Scientist: The target is an HPt domain-containing protein from Clostridia, possibly just one domain of it: MEKDEKKMDIQKLSEETGCNLQAALGRLNGMEALYGRLLKKFIDDSTFQELKEAVKAEDLKAIETKAHTLKGTAANLGLDILSEKSHEIVCAVREGRPEETKALFAECEARYERILAALRRME

The starting antibody Fv, with heavy (HC) and light (LC) chains each numbered sequentially, is: VH: QVQLVQSGAEVKKPGASVKVSCKGSGYLQDFLAMHWVRQAPGQRLEWIGEIFPQFGLGKYNQKFKGRVTLTVDISASTAYMELSSLRSEDTAVYYCARGPQGMSEGTLAIWGQGTLVTVSS VL: DVVMTQSPLSLPVTPGEPASISCRSSQSLVSNSGNNLLNWYLQKPGQSPQLLIYGASNRASGVPDRFSGSGSGTDFTLKISRVEAEDVGVYYCMQSLSSPPTFGQGTKVEIK

This is the structural model for those sequences.
Amino acid sequence: MEKDEKKMDIQKLSEETGCNLQAALGRLNGMEALYGRLLKKFIDDSTFQELKEAVKAEDLKAIETKAHTLKGTAANLGLDILSEKSHEIVCAVREGRPEETKALFAECEARYERILAALRRME
Amino acid sequence: QVQLVQSGAEVKKPGASVKVSCKGSGYLQDFLAMHWVRQAPGQRLEWIGEIFPQFGLGKYNQKFKGRVTLTVDISASTAYMELSSLRSEDTAVYYCARGPQGMSEGTLAIWGQGTLVTVSS
Amino acid sequence: DVVMTQSPLSLPVTPGEPASISCRSSQSLVSNSGNNLLNWYLQKPGQSPQLLIYGASNRASGVPDRFSGSGSGTDFTLKISRVEAEDVGVYYCMQSLSSPPTFGQGTKVEIK
């Protein structure tokens, strides 16, 4: 049984993240407890750090795979700004512009850190 | 277009275990959950459980609690359902299914072809 | 668990004629977002189920407009305005509001 979970303030989190979290909750059928558990799992998810290491290593296959994972995960959770930035990294690799990935990752990282800070206050 | 391809038919003895695979043609993390559903001969469809591939978070029908394990291998684009302590009433066609991104959770638009599991003495 | 009850369980039809299938749930399927979490599937002979209708009334991609869904709360209907030979199979309603998701008994539609 899940007990003592902090009630999520969707409007405040949406403002702090710049994302429409209400729409994502709607796709989860209004199940706030489930959405909260998914967001907590995202906070601890290793995909972003793995992408960071792939960019550092200039491993284009890993960059594409991890950025695509982050794009899909972020979209599913309603973190559209992060999904859009991750998508730009995927496109750079697929379209033969690998030299852009470090600058795109820096933008992605800035958005990721803001989103995580907001989500961690929810805990 | 995303397709889900399942492993082949299995014949098992009571008490054994079975592991059914479900390989997607695209990234599993592009969707919310992968669901598993079974259909015994002449019976209605029965939901077994779901797994969110991004985090390995599973939710199970209490009927199967303790006997079913859902897993994913993201790098192989493959989900697995393992059912243990098999009984003759577990004889069924087992399906994986999921919805496209952007639909409400639980809307199962994409189905695997099914895997017949036969449990007999 | 939410009990889903379909009527009729067997529906012989003449091609070109309408068909109607009823689905009743033991509790309301209206989500906190106001959506009816009721889907309809068709399982043609020897095939996997295919999604026809989601959210009680929305046709899935590629589903002909002769299929329509209606209803709210606990009472839902699937209609086929003109049955074609390719429409034979078993139709299932499914609720996805309450865990576990549950299916109706199925309605077998067959040509007379």

Colleague: Every structure and binding outcome here comes from prediction, and nothing is measured.

Scientist: The first design has HC F31M and F55I. The HC F31 backbone hydrogen-bonds to target N76, while HC F55 nestles among target L38, K41, F42, D45, T73 and L77. Would these mutations hurt how the binder sticks?

Colleague: Yes, they're predicted to hurt, and no reliable binding arrangement emerges. Isoleucine may fill that largely hydrophobic pocket less well than a broad aromatic ring, though HC F31M could also contribute.

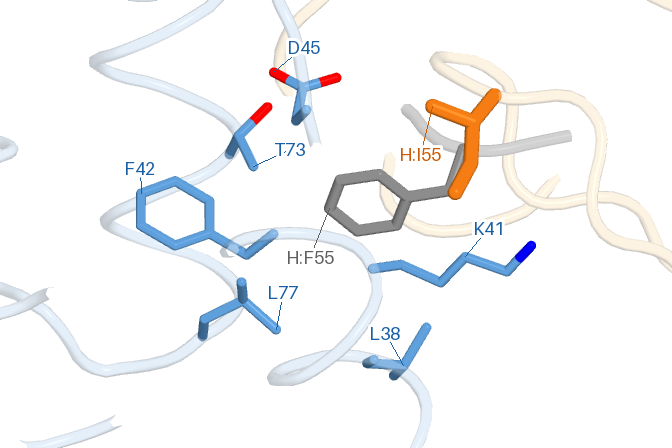
HC F55I is overlaid on the earlier pose beside target L38, K41, F42, D45, T73 and L77, with the old side chain gray, the new one orange and target residues blue. Throughout, dashed lines are the polar contacts of just the one model drawn; the discussion ignores those that don't recur across predictions.

Scientist: Back on the starting design, take HC G102T with LC L37T. HC G102 grazes target R27, and LC L37 rests against target N29. Is binding stronger or weaker?

Colleague: Weaker, in the prediction, with the antibody's placement uncertain. Threonine could restrict a loop that needs glycine's flexibility, and in place of leucine it offers less reach and less nonpolar surface.

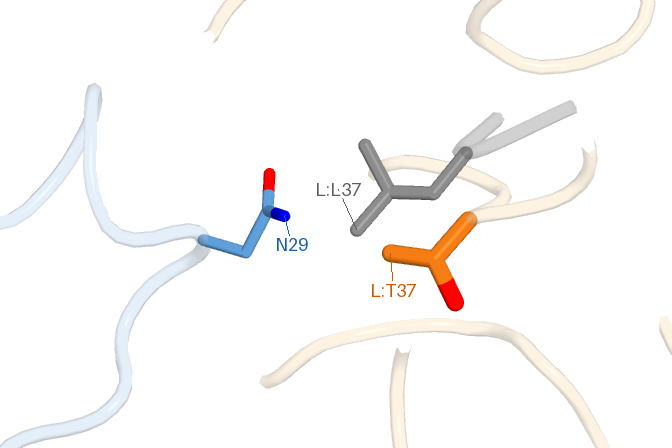
LC L37T is shown with target N29.

Scientist: HC F55L changes the pocket residue, and HC E105D changes one whose backbone hydrogen-bonds to target R27 and N29. With both, is binding tightened or loosened?

Colleague: Loosened, by the look of the prediction, which gives no dependable new contacts. Both mutations are conservative, but keeping hydrophobicity or charge may not be enough when shape and length change.

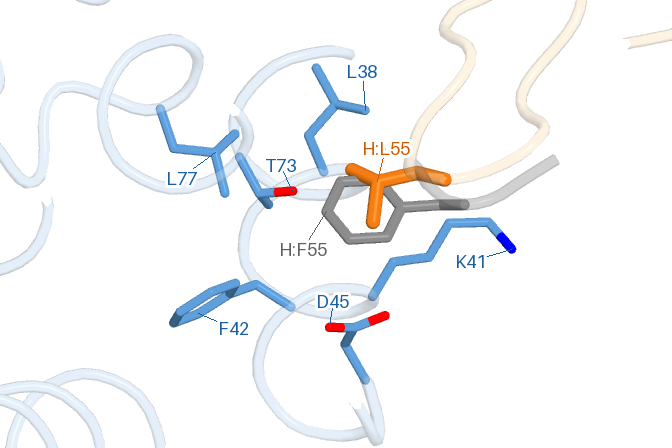
HC F55L is shown among target L38, K41, F42, D45, T73 and L77.

Scientist: Would HC F52I with S104L hurt binding? HC F52 lies against target L34 and L38, while HC S104 only brushes target G26, R27 and N29.

Colleague: Yes, that's expected to hurt, and the complex is no longer well defined. The ring may cover the two target leucines better than isoleucine can, or the new leucine may be awkward beside a polar stretch.

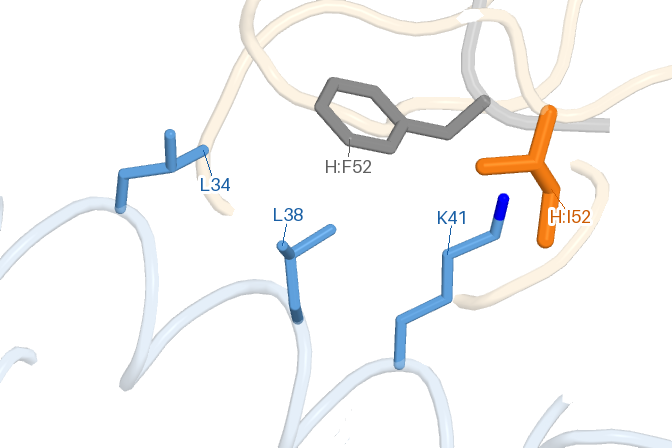
HC F52I is shown with target L34, L38 and K41.

Scientist: Consider HC D30Q and L32Y. HC D30 hydrogen-bonds to target H68, and HC L32 leans on target N76. Which word fits the binding, stronger or weaker?

Colleague: Weaker is the prediction, without a trustworthy pose to inspect. Glutamine is longer than aspartate and uncharged, so it may suit the histidine less well. Tyrosine might also be too bulky for the leucine's space.

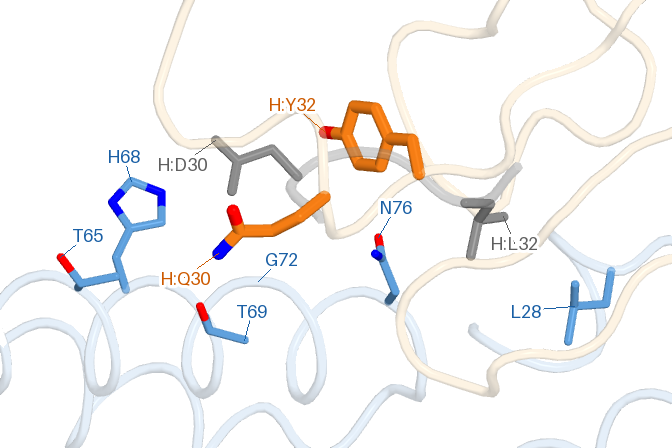
HC D30Q and L32Y are overlaid on the earlier pose near target L28, T65, H68, T69, G72 and N76.

Scientist: HC D30Y replaces that same partner of target H68, and HC Q54S replaces a residue touching target T73. Does the pair tighten or loosen binding?

Colleague: It loosens the modelled binding, and the new contacts can't be assigned. A large aromatic may not reproduce aspartate's hydrogen bond, and serine may be too short to stand in for glutamine.

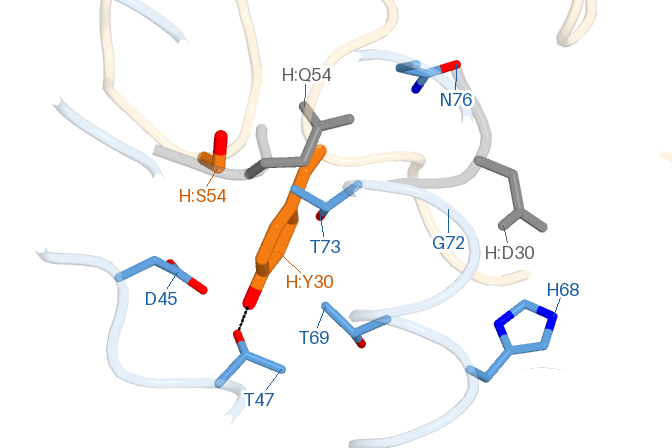
HC Q54S and D30Y are shown with target D45, T47, H68, T69, G72, T73 and N76.

Scientist: What about HC L32N with F55L? The original leucine meets target N76, and the ring occupies the pocket around target F42. Would that hurt?

Colleague: Yes, predicted binding suffers, so the starting design remains the best design so far. No convincing pose appears. Both mutations reduce nonpolar surface, which is a plausible cause, but their effects can't be separated.

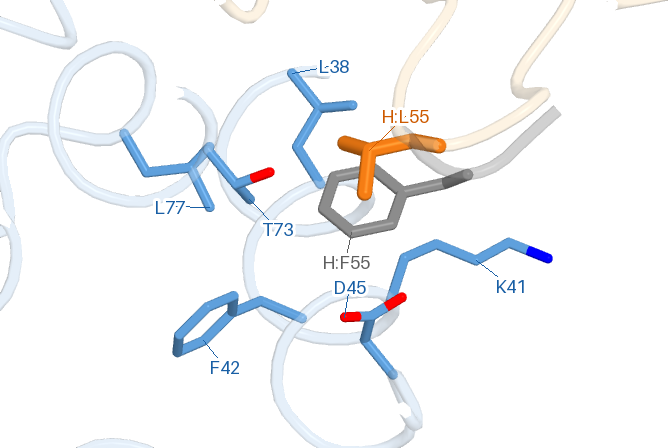
HC F55L is overlaid on the earlier pose among target L38, K41, F42, D45, T73 and L77.

Scientist: Now take HC F31S and LC S33L. HC F31 bonds to target N76 through its backbone, and LC S33 skims target G26, N29 and G30. Stronger or weaker?

Colleague: Much stronger, as predicted, and both mutations carry forward into the best design so far. HC S31 keeps the backbone bond, which needs no ring. LC L33 settles against target N29 and G30, and HC Q54 gains hydrogen bonds to target D45 and T47. Leucine may cover the target loop better, while losing the ring may let the heavy chain seat differently. Neither mutation can take the credit alone.

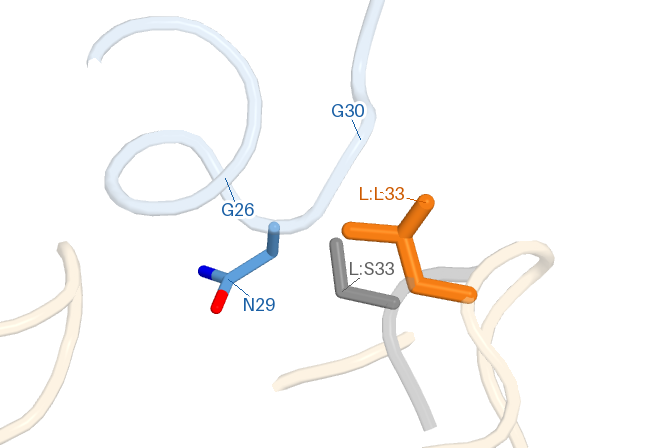
LC S33L is shown beside target G26, N29 and G30.

Scientist: On that background come HC Q54N and E105Q. HC Q54 has those bonds and touches target T73. HC E105 makes its backbone bonds to target R27 and N29 and rests on target L28. Is binding tightened or loosened?

Colleague: Loosened, going by the prediction. HC N54 still touches target T73, but trades the bonds to target D45 and T47 for one to target N76. HC Q105 keeps the old contacts, while LC L33 loses touch with target N29. The likeliest explanation is that asparagine's amide, one carbon closer to the backbone, can't reach the same partners.

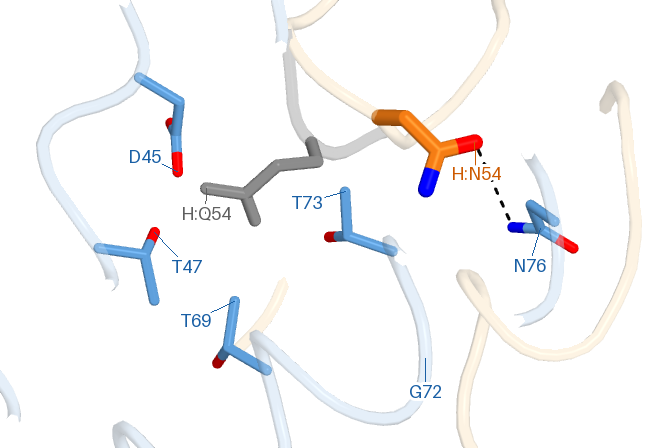
HC Q54N is shown with target D45, T47, T69, G72, T73 and N76.

Scientist: Suppose HC E105Q, at that contact with target R27 through N29, comes with HC Q29S instead. HC Q29 touches and hydrogen-bonds to target T69, and its backbone bonds to target N76. Would this hurt?

Colleague: No, likely no real effect on predicted binding, and the best design so far stays as it is. HC S29 loses the bond to target T69 but still touches it and keeps the backbone bond. HC Q105 preserves its contacts, and LC L33 again slips off target N29. These losses seem tolerable, which points toward HC Q54N as the trouble in the previous design.

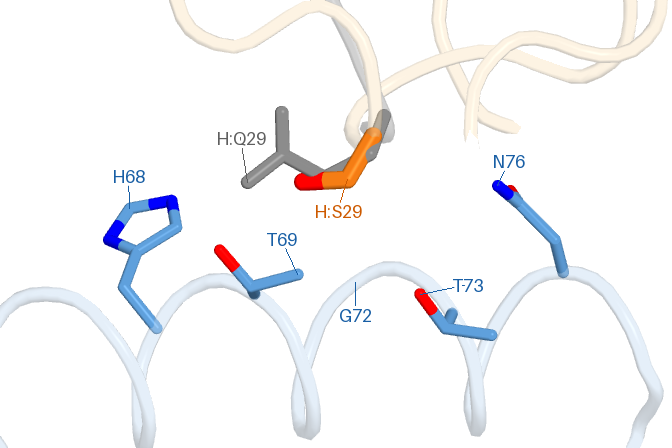
HC Q29S is shown with target H68, T69, G72, T73 and N76.

Scientist: Now HC E105Q, against target R27 through N29, is paired with HC L32H. HC L32 sits against target L28 and N76. Stronger or weaker?

Colleague: Far weaker, by prediction, with no credible bound arrangement. Since HC E105Q is tolerated alongside HC Q29S, suspicion falls on histidine. Its rigid, polar ring may fit poorly where leucine meets target L28.

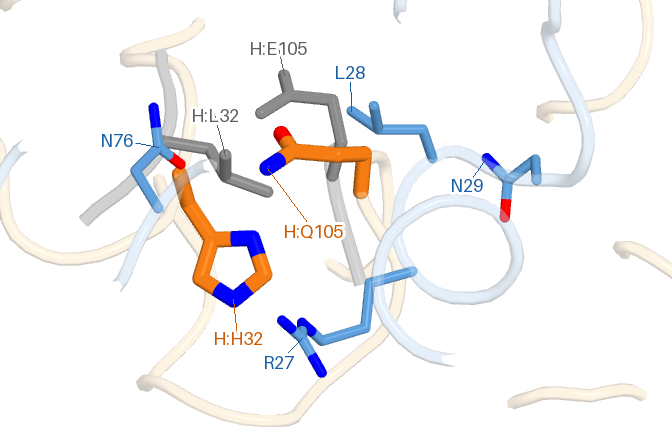
HC E105Q and L32H are shown with target R27, L28, N29 and N76.

Scientist: With HC A33P and F55L, is binding tightened or loosened? HC A33 has no consistent target contact, and HC F55 fills the pocket lined by target L38, F42 and L77.

Colleague: Greatly loosened, the prediction suggests, and where the antibody sits becomes unclear. Losing the ring may leave the pocket underfilled. Proline could also distort the backbone next to HC L32 without touching the target itself.

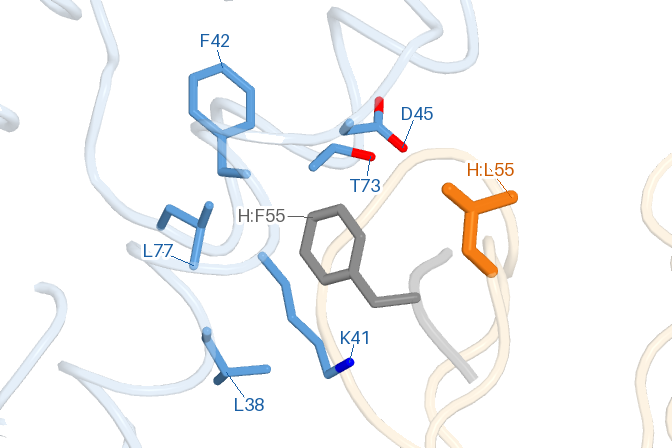
HC F55L is superimposed on the earlier pose with target L38, K41, F42, D45, T73 and L77.

Scientist: LC S31N and N32S swap two neighbours. LC S31 only grazes target N29, while LC N32 hydrogen-bonds to the backbone of target G30. Would the swap hurt?

Colleague: No, it's actually predicted to help, and both mutations join the best design so far. LC N31 hydrogen-bonds to the backbone of target N29, while LC S32 just brushes target G30. HC D30 also gains close contact with target H68. The amide may be better placed one position earlier, though the two mutations aren't seen separately.

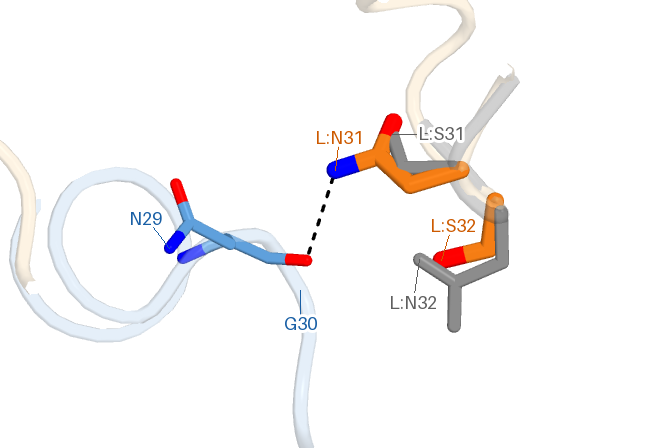
LC N32S and S31N are shown beside target N29 and G30.

Scientist: From there, take HC Q29S and Q54N. HC Q29 bonds to target T69 and, through its backbone, target N76. HC Q54 bonds to target D45 and T47. Stronger or weaker?

Colleague: Weaker, as modelled. HC S29 again loses only its bond to target T69, but HC N54 is left with glancing contacts, and HC D30 sits less snugly on target H68. Given the earlier tolerance of HC Q29S, the shortened reach at HC 54 is the likelier cause.

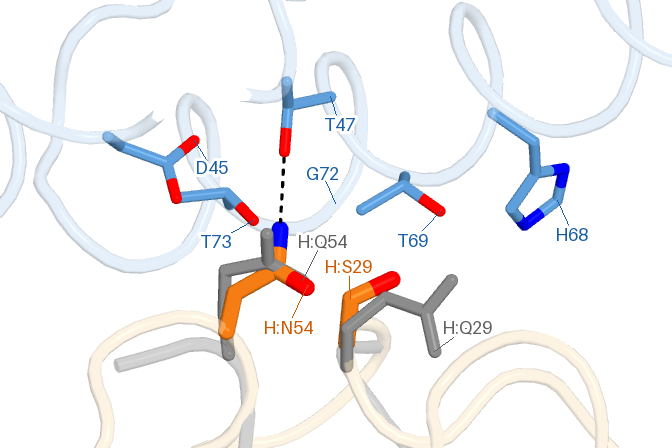
HC Q29S and Q54N are shown with target D45, T47, H68, T69, G72 and T73.

Scientist: And HC E105Q with LC S98Q? HC E105 lies along target R27, L28 and N29, while LC S98 makes no lasting target contact. Tightened or loosened?

Colleague: Loosened, according to the prediction. HC Q105 keeps the same contacts, and LC Q98 still doesn't engage the target. HC L32 gains contact with target R27, while HC D30 loses its close fit against target H68. These small shifts don't clearly explain the result.

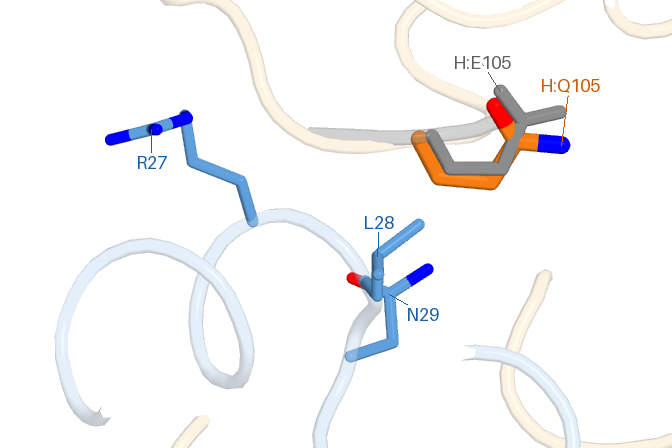
HC E105Q is shown with target R27, L28 and N29.

Scientist: Which design is best overall?

Colleague: The one carrying HC F31S with LC S31N, N32S and S33L. It is predicted to bind far better than the start, with moderate confidence in its interface: VH: QVQLVQSGAEVKKPGASVKVSCKGSGYLQDSLAMHWVRQAPGQRLEWIGEIFPQFGLGKYNQKFKGRVTLTVDISASTAYMELSSLRSEDTAVYYCARGPQGMSEGTLAIWGQGTLVTVSS VL: DVVMTQSPLSLPVTPGEPASISCRSSQSLVNSLGNNLLNWYLQKPGQSPQLLIYGASNRASGVPDRFSGSGSGTDFTLKISRVEAEDVGVYYCMQSLSSPPTFGQGTKVEIK

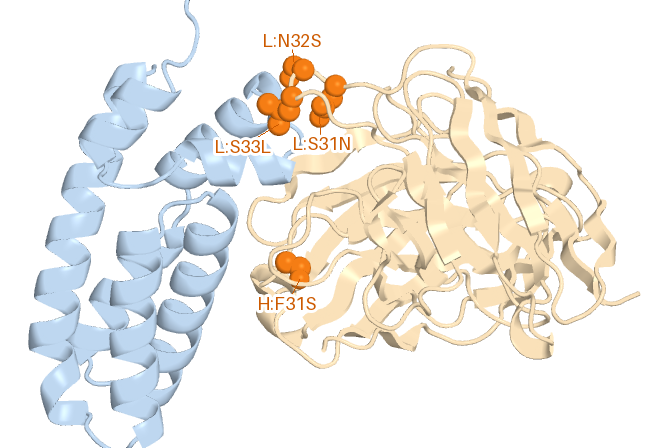
The whole final complex is shown with the target pale blue, the binder pale orange and side chains that differ from the start as orange spheres.

Scientist: So what does this target want from a binder?

Colleague: The predictions favor hydrophobic cover for its helices: aromatic HC F55 in the pocket around target L38, F42 and L77, with HC F52 and L57 also on target L38. Nearby, they favor glutamine at HC 54, long enough to reach target D45 and T47. HC Y27 and D30 meet target H68, and leucine at HC 32 spans target L28 and N76.

Along the target's N29 and G30 loop, they favor a hydrogen-bonding asparagine at LC 31 and leucines at LC 33 and 37. HC 29, 31 and 105 bond through their backbones, and serine can be accommodated at the first two, though no replacement of HC E105 comes with a gain.

Because the mutations come in pairs, individual preferences remain inferences. Still, the predictions argue against removing the rings at HC 52 and 55, shortening HC Q54, replacing HC D30 with larger neutral residues, or putting polar or aromatic side chains at HC 32.